User: The target is the chaperone NapD from Oceanospirillaceae: MRSPEQYVDSLEGEYHISSVIVQFKQDVHCQVKSGINDIEGAEIRGVDDDQGKMVVVVEHETERGMVSIIDQLKAISGVVNVSLVYHQVDDEQD

The starting nanobody, numbered sequentially along its chain, is: QVQLQESGGGLVQAGGSLRLSCAASGNTSSLLIMGWYRQAPGKEREFVAAIFRDGDSLYADSVKGRFTISRDNAKNTVYLQMNSLKPEDTAVYYCASLNYLYWGQGTQVTVSS

Predicted structure:
């Protein structure tokens, strides 16, 4: 998990950060978590297995890359829905 | 742009209760998903609970049924009610925005057997 200080120190370009809610079938929660962990730029921040919901943070240098990661999340077998909660560009607008 | 300040930690006997508070100040409109993590000595920081602005909440399996997260949007404050505390709940508890842009300083909770 990156600290806020590491995040601020990344000065080579803009960063896109999105928080999404991933809803998933509870009986395949391990497979879903594994699938998310294999996606570079996606990180699980919190999980409630009984509800089949998790908070995932998506990061990328470009908006197109971020959208691609969200599409990969939607494509994981066992994922029912991916909802965008928050999108931020971590740059000069801080 | 947002500051998070935890309070309510302390020493308590197993079976006891504590209530943690997290006061947020600054540009609080970005605080859509707030939560608590904890870190015991020598262990990785782990997710405890999260609450959305509308009051929906998520809980880690290890605390479900014993801990309750709540928020008071008027006060920009998030609470963690911890009941039936166990020695394995001993940790520094951190308030956070789950998009990890904002992080509190932590409050120590120690549960004696």

Expert: All structures and outcomes here are a model's predictions, unverified by experiment.

User: Consider L98D, in the binder's CDR3, where leucine rests against the target's R45 and V55. Does it raise, lower, or preserve predicted binding?

Expert: It lowers it sharply, leaving no reliable bound structure. Aspartate probably pays a penalty for bringing charge against nonpolar V55, even with R45 nearby.

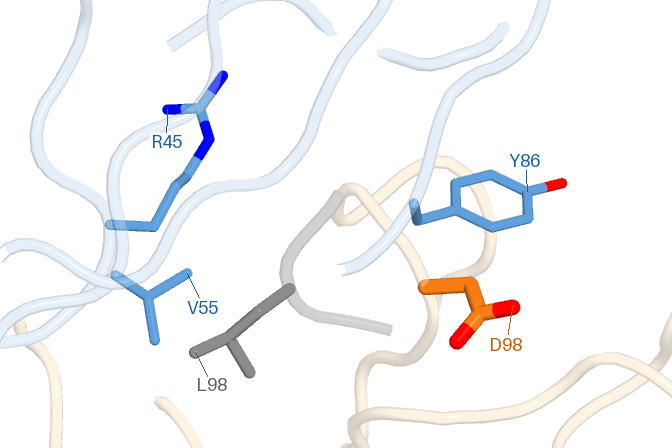
L98D overlaid on the earlier pose, with the old side chain gray, the new one orange, and target R45, V55 and Y86 blue. Dashes in these pictures mark polar contacts in a single prediction; only those that persist from model to model count as bonds in the text.

User: I33, in CDR1, touches the target's V55 and V85. True or false: with I33H, the binder no longer binds as well as the best design so far.

Expert: True, predicted binding is far weaker, and the binder's placement is uncertain. A polar ring likely suits these valines poorly.

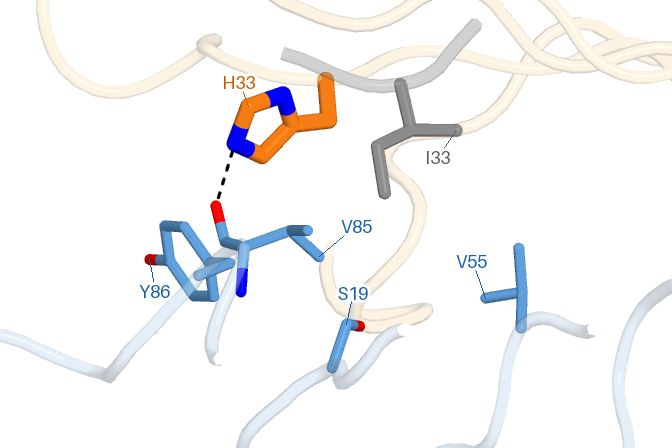
I33H with target S19, V55, V85 and Y86.

User: How is the thermodynamic favourability of binding affected by L98F, replacing the leucine against target R45 and V55?

Expert: It goes down in the model. Phenylalanine keeps both contacts and makes a backbone hydrogen bond to R45, so contacts don't explain the drop. Leucine's shape may simply fit better.

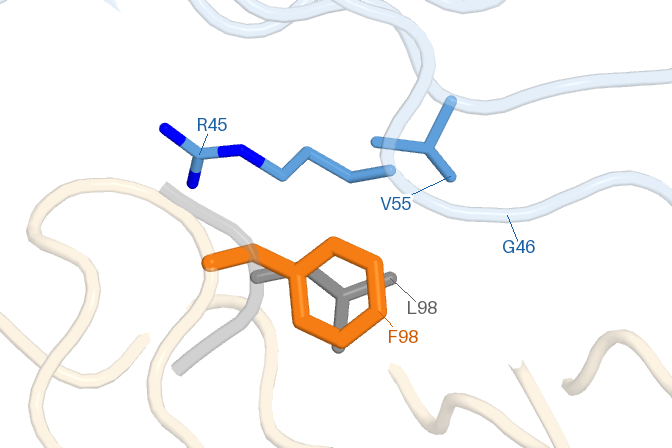
L98F with target R45, G46 and V55.

User: Consider S30N, where the CDR1 serine only grazes target Y86. Does it raise, lower, or preserve binding?

Expert: It preserves predicted binding. Asparagine leans on Y86 and hydrogen-bonds to it, perhaps merely replacing bonds to water. The mutation is not kept.

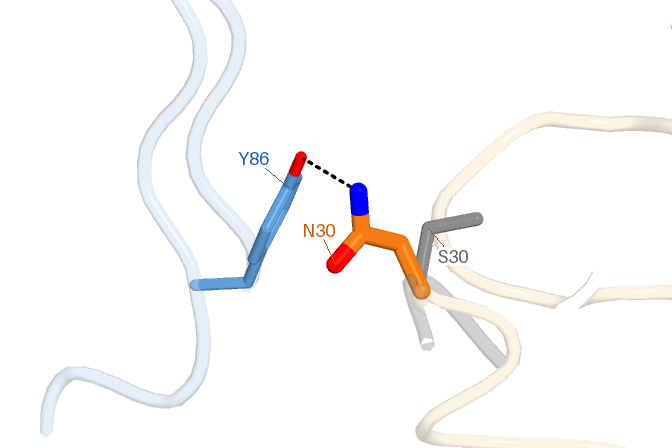
S30N with target Y86.

User: The binder's L58 lies against target D48 and K53, and its Y100 against target Y7. True or false: L58Y with Y100E weakens binding.

Expert: True, it is predicted to bind far less well, with no clear docking position. Crowding at 58 or a lost ring at 100 could be responsible.

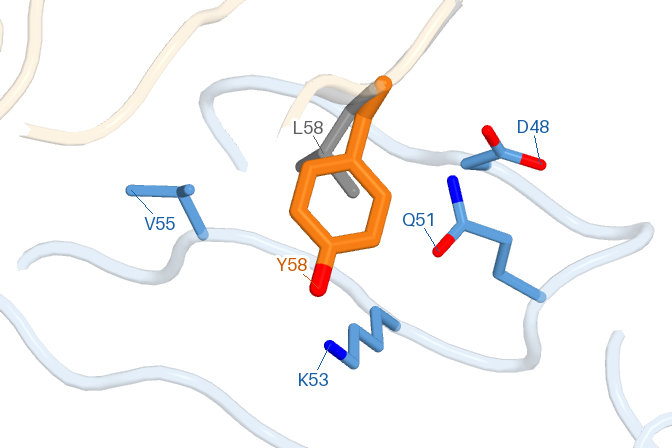
L58Y overlaid on the earlier pose, with target D48, Q51, K53 and V55.

User: How does S30K, replacing the serine that brushes target Y86, affect the favourability of binding?

Expert: It is essentially unaffected in the model. Lysine lies against Y86, but this position seems tolerant, and serine stays.

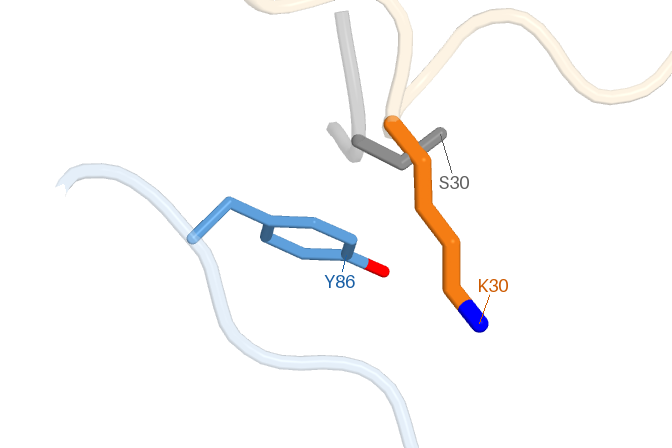
S30K with target Y86.

User: Consider I33L, at the contact with target V55 and V85. Does binding rise, fall, or hold?

Expert: Predicted binding falls. Leucine touches only V55, while the binder's F52 loses target V55 and its L98 loses target R45. Moving the side chain's branch apparently disturbs neighbouring packing.

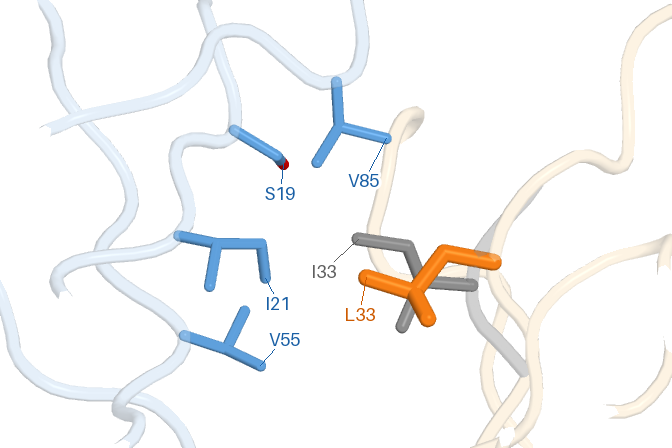
I33L with target S19, I21, V55 and V85.

User: Now I33L, beside those valines, comes with S57A, where the CDR2 serine has a backbone hydrogen bond to target Q51. True or false: this variant binds less well than the best design so far.

Expert: True, far less well in the prediction, which settles on no dependable arrangement. The drop exceeds that of I33L alone, implicating S57A, although alanine could make the same backbone bond.

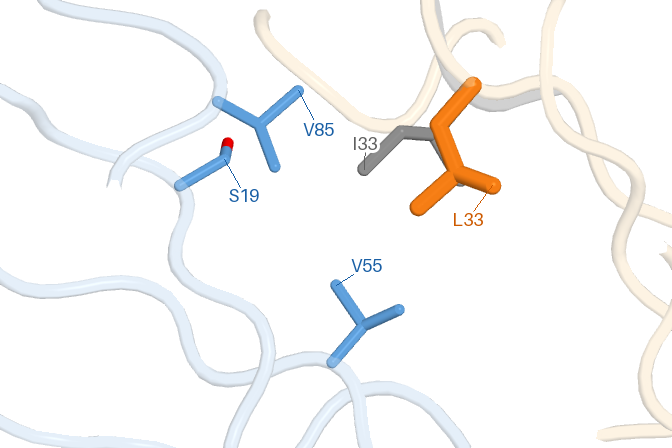
I33L overlaid on the earlier pose, with target S19, V55 and V85.

User: How is favourability affected by I33F with L98I, at the contacts with target V55 and V85, and R45 and V55, respectively?

Expert: It drops steeply in the model, and the complex is poorly defined. Reshaping two residues that share V55 may spoil their fit.

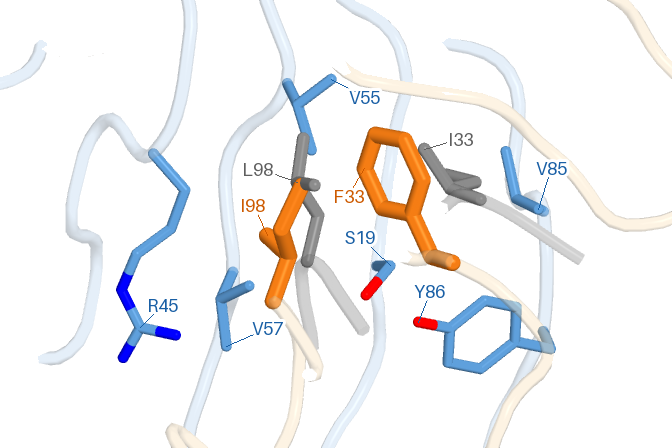
L98I and I33F with target S19, R45, V55, V57, V85 and Y86.

User: Consider F52W with S57V. The binder's F52 covers target I21 and V55, and its S57 bonds to target Q51. Is binding raised, lowered, or preserved?

Expert: Predicted binding is greatly lowered, with no trustworthy pose. Tryptophan may be too large, or valine may strain CDR2; this variant cannot separate them.

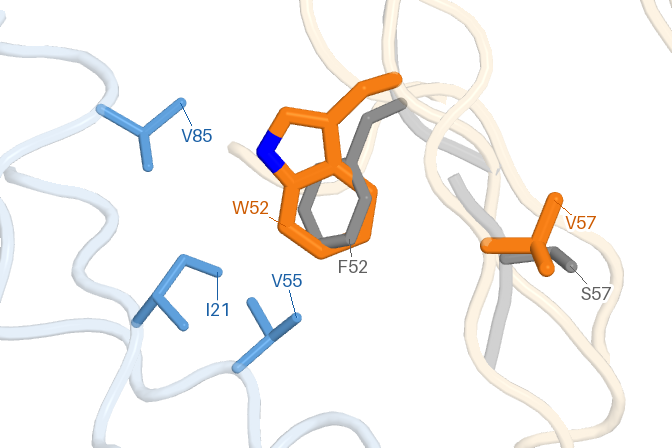
F52W and S57V with target I21, V55 and V85.

User: True or false: I33W with L98D, replacing two side chains that meet target V55, weakens binding.

Expert: True, the predicted loss is large, and the model cannot place the binder reliably. L98D does that alone, so tryptophan's share is unknown.

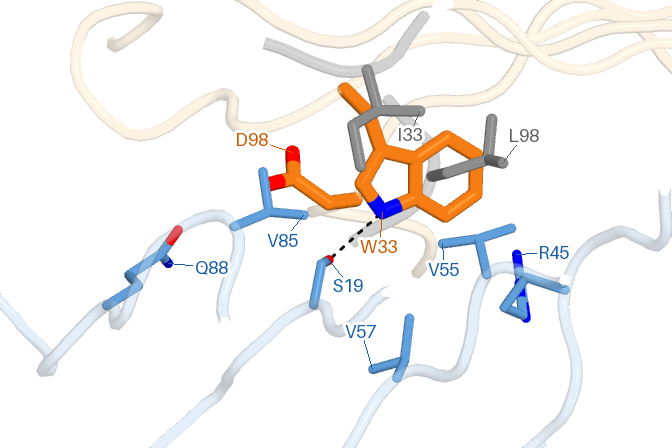
I33W and L98D with target S19, R45, V55, V57, V85 and Q88.

User: How does favourability respond to I33V, shortening the isoleucine against target V55 and V85?

Expert: It is predicted to go down. Valine keeps V85 but misses V55, suggesting that isoleucine's length matters as well as its branching.

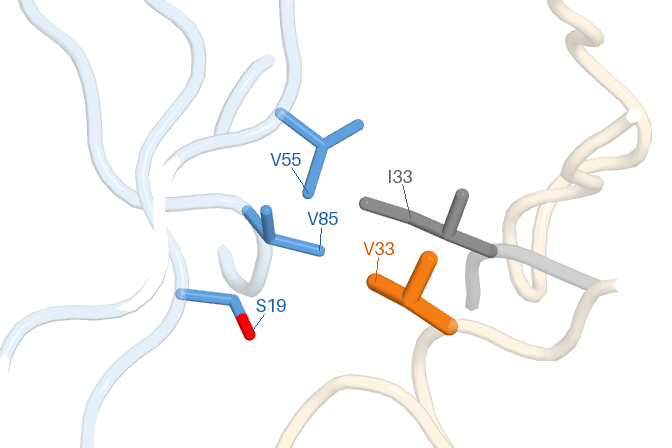
I33V with target S19, V55 and V85.

User: Consider L98V, shortening the leucine on target R45 and V55. Does it raise, lower, or preserve binding?

Expert: It lowers computed binding. Valine touches V55 and has a backbone hydrogen bond to R45 but no longer packs against it, while binder L58 gains target M54. Valine probably fills the site less well.

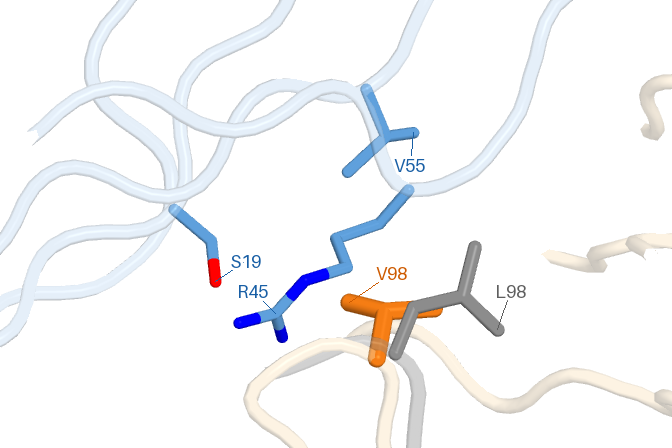
L98V with target S19, R45 and V55.

User: True or false: L58F, replacing the CDR2 leucine against target D48 and K53, weakens binding.

Expert: True, predicted binding is far weaker, with no convincing complex. A rigid ring may not fit here, which could also explain the variant containing L58Y.

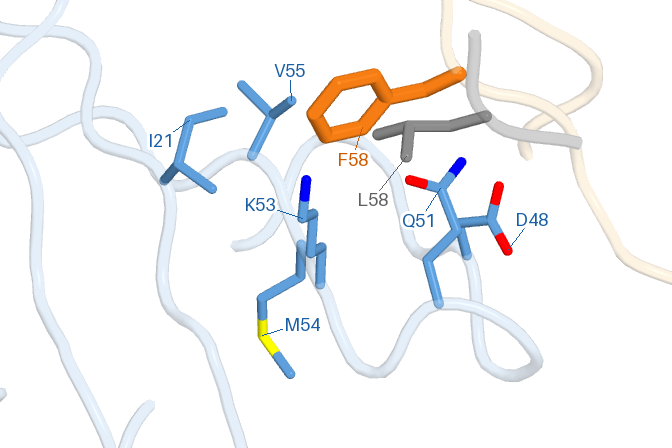
L58F with target I21, D48, Q51, K53, M54 and V55.

User: How is favourability affected by L32F, where the CDR1 leucine touches target Y86?

Expert: It goes up in the model. Phenylalanine still meets Y86, and binder Y100 gains contact with target I17. Packing one aromatic ring against another plausibly helps. This becomes the best design so far.

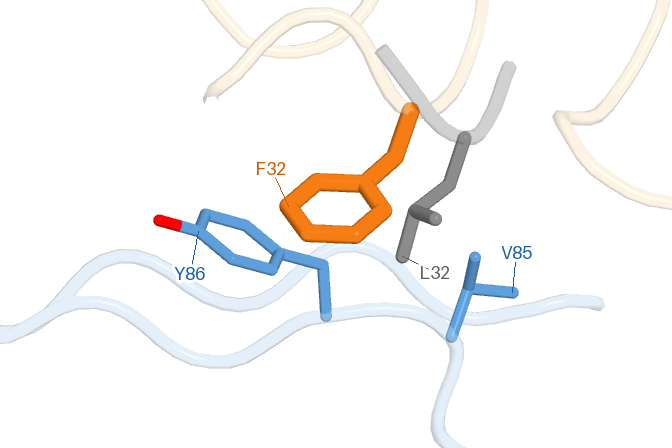
L32F with target V85 and Y86.

User: Consider adding L98E and L101E. Both leucines now touch target R45, and L98 also has a backbone hydrogen bond to it and contacts target V55. Does binding rise, fall, or hold?

Expert: Predicted binding falls sharply, and the pose becomes uncertain. Any attraction to R45 seemingly cannot repay the lost nonpolar packing. Both leucines stay.

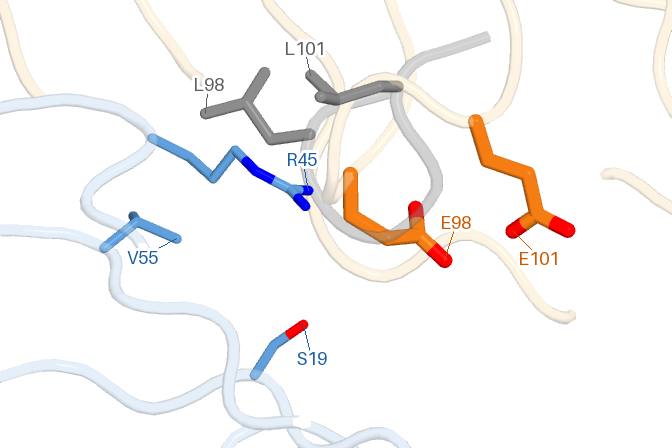
L98E and L101E overlaid on the earlier pose, with target S19, R45 and V55.

User: The binder's F32 meets target Y86, and its Y59 has a backbone hydrogen bond to target D48. True or false: with F32I and Y59T, it binds less well than the best design so far.

Expert: False; it is predicted to bind about as well. Both interactions persist, though binder L98 loses target V55 and binder Y100 loses target I17. The backbone bond probably needs no particular side chain. Neither mutation is kept.

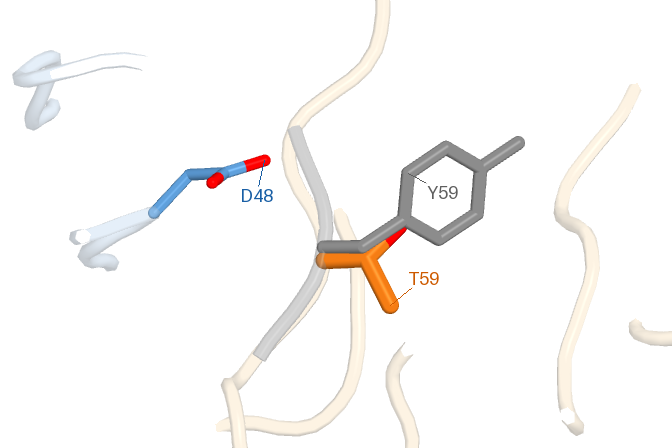
Y59T with target D48.

User: How is favourability affected by F32Y with Y100K? The binder's F32 rests on target Y86, while its Y100 touches target I17 and Q88 and hydrogen-bonds to Q88.

Expert: It is predicted to go up. Y32 keeps Y86, and K100 keeps I17 while forming a salt bridge with target D90, though binder L98 loses target V55. Lysine offers both a nonpolar stem and a charged tip, which may explain the gain, but neither mutation is tested alone. Both are kept.

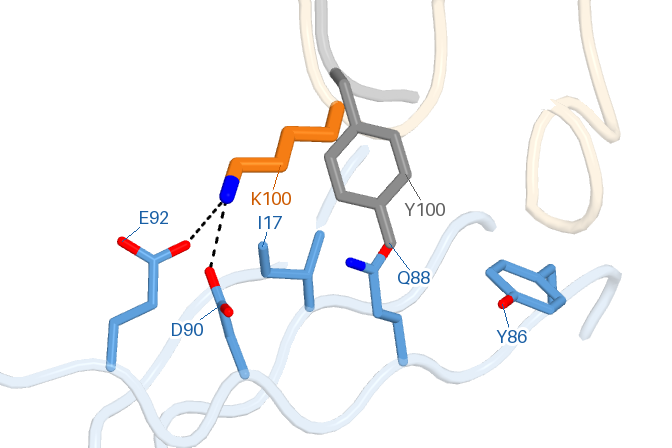
Y100K with target I17, Y86, Q88, D90 and E92.

User: Which design is best overall?

Expert: The one carrying L32Y and Y100K relative to the start: QVQLQESGGGLVQAGGSLRLSCAASGNTSSLYIMGWYRQAPGKEREFVAAIFRDGDSLYADSVKGRFTISRDNAKNTVYLQMNSLKPEDTAVYYCASLNKLYWGQGTQVTVSS

It is predicted to bind better than the starting nanobody, with moderate confidence in the modelled interface.

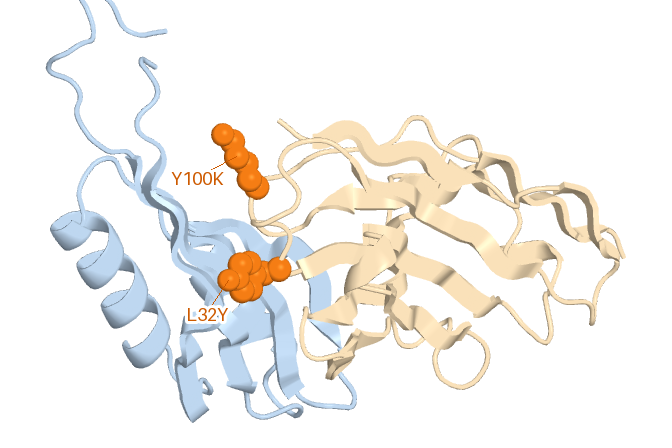
The final complex, with the target pale blue, the binder pale orange, and side chains that differ from the start as orange spheres.

User: What does this target want from a binder?

Expert: The predictions favour closely fitted nonpolar side chains against the target's strands: I33 on target V85, L58 on target D48 and K53, L98 on target R45, and F52 on target I21 and V55. Every variant altering these fares worse, even with conservative swaps at 33 and 98, though F52 is never changed alone.

Around that core, they favour an aromatic residue at 32 against target Y86 and, at least alongside Y32, lysine at 100 reaching target D90. The binder's D56 pairs with target K53, and its K64 with target D48 and D50. Hydrogen bonds involving the backbone link binder positions 57 and 59 to target Q51 and D48, and 37, 98 and 99 to target R45. Position 30 accepts asparagine or lysine without benefit.

The predictions argue against rings at 33, 58 and 98, against shortening 33 or 98, and against acidic replacements in CDR3, most clearly at 98.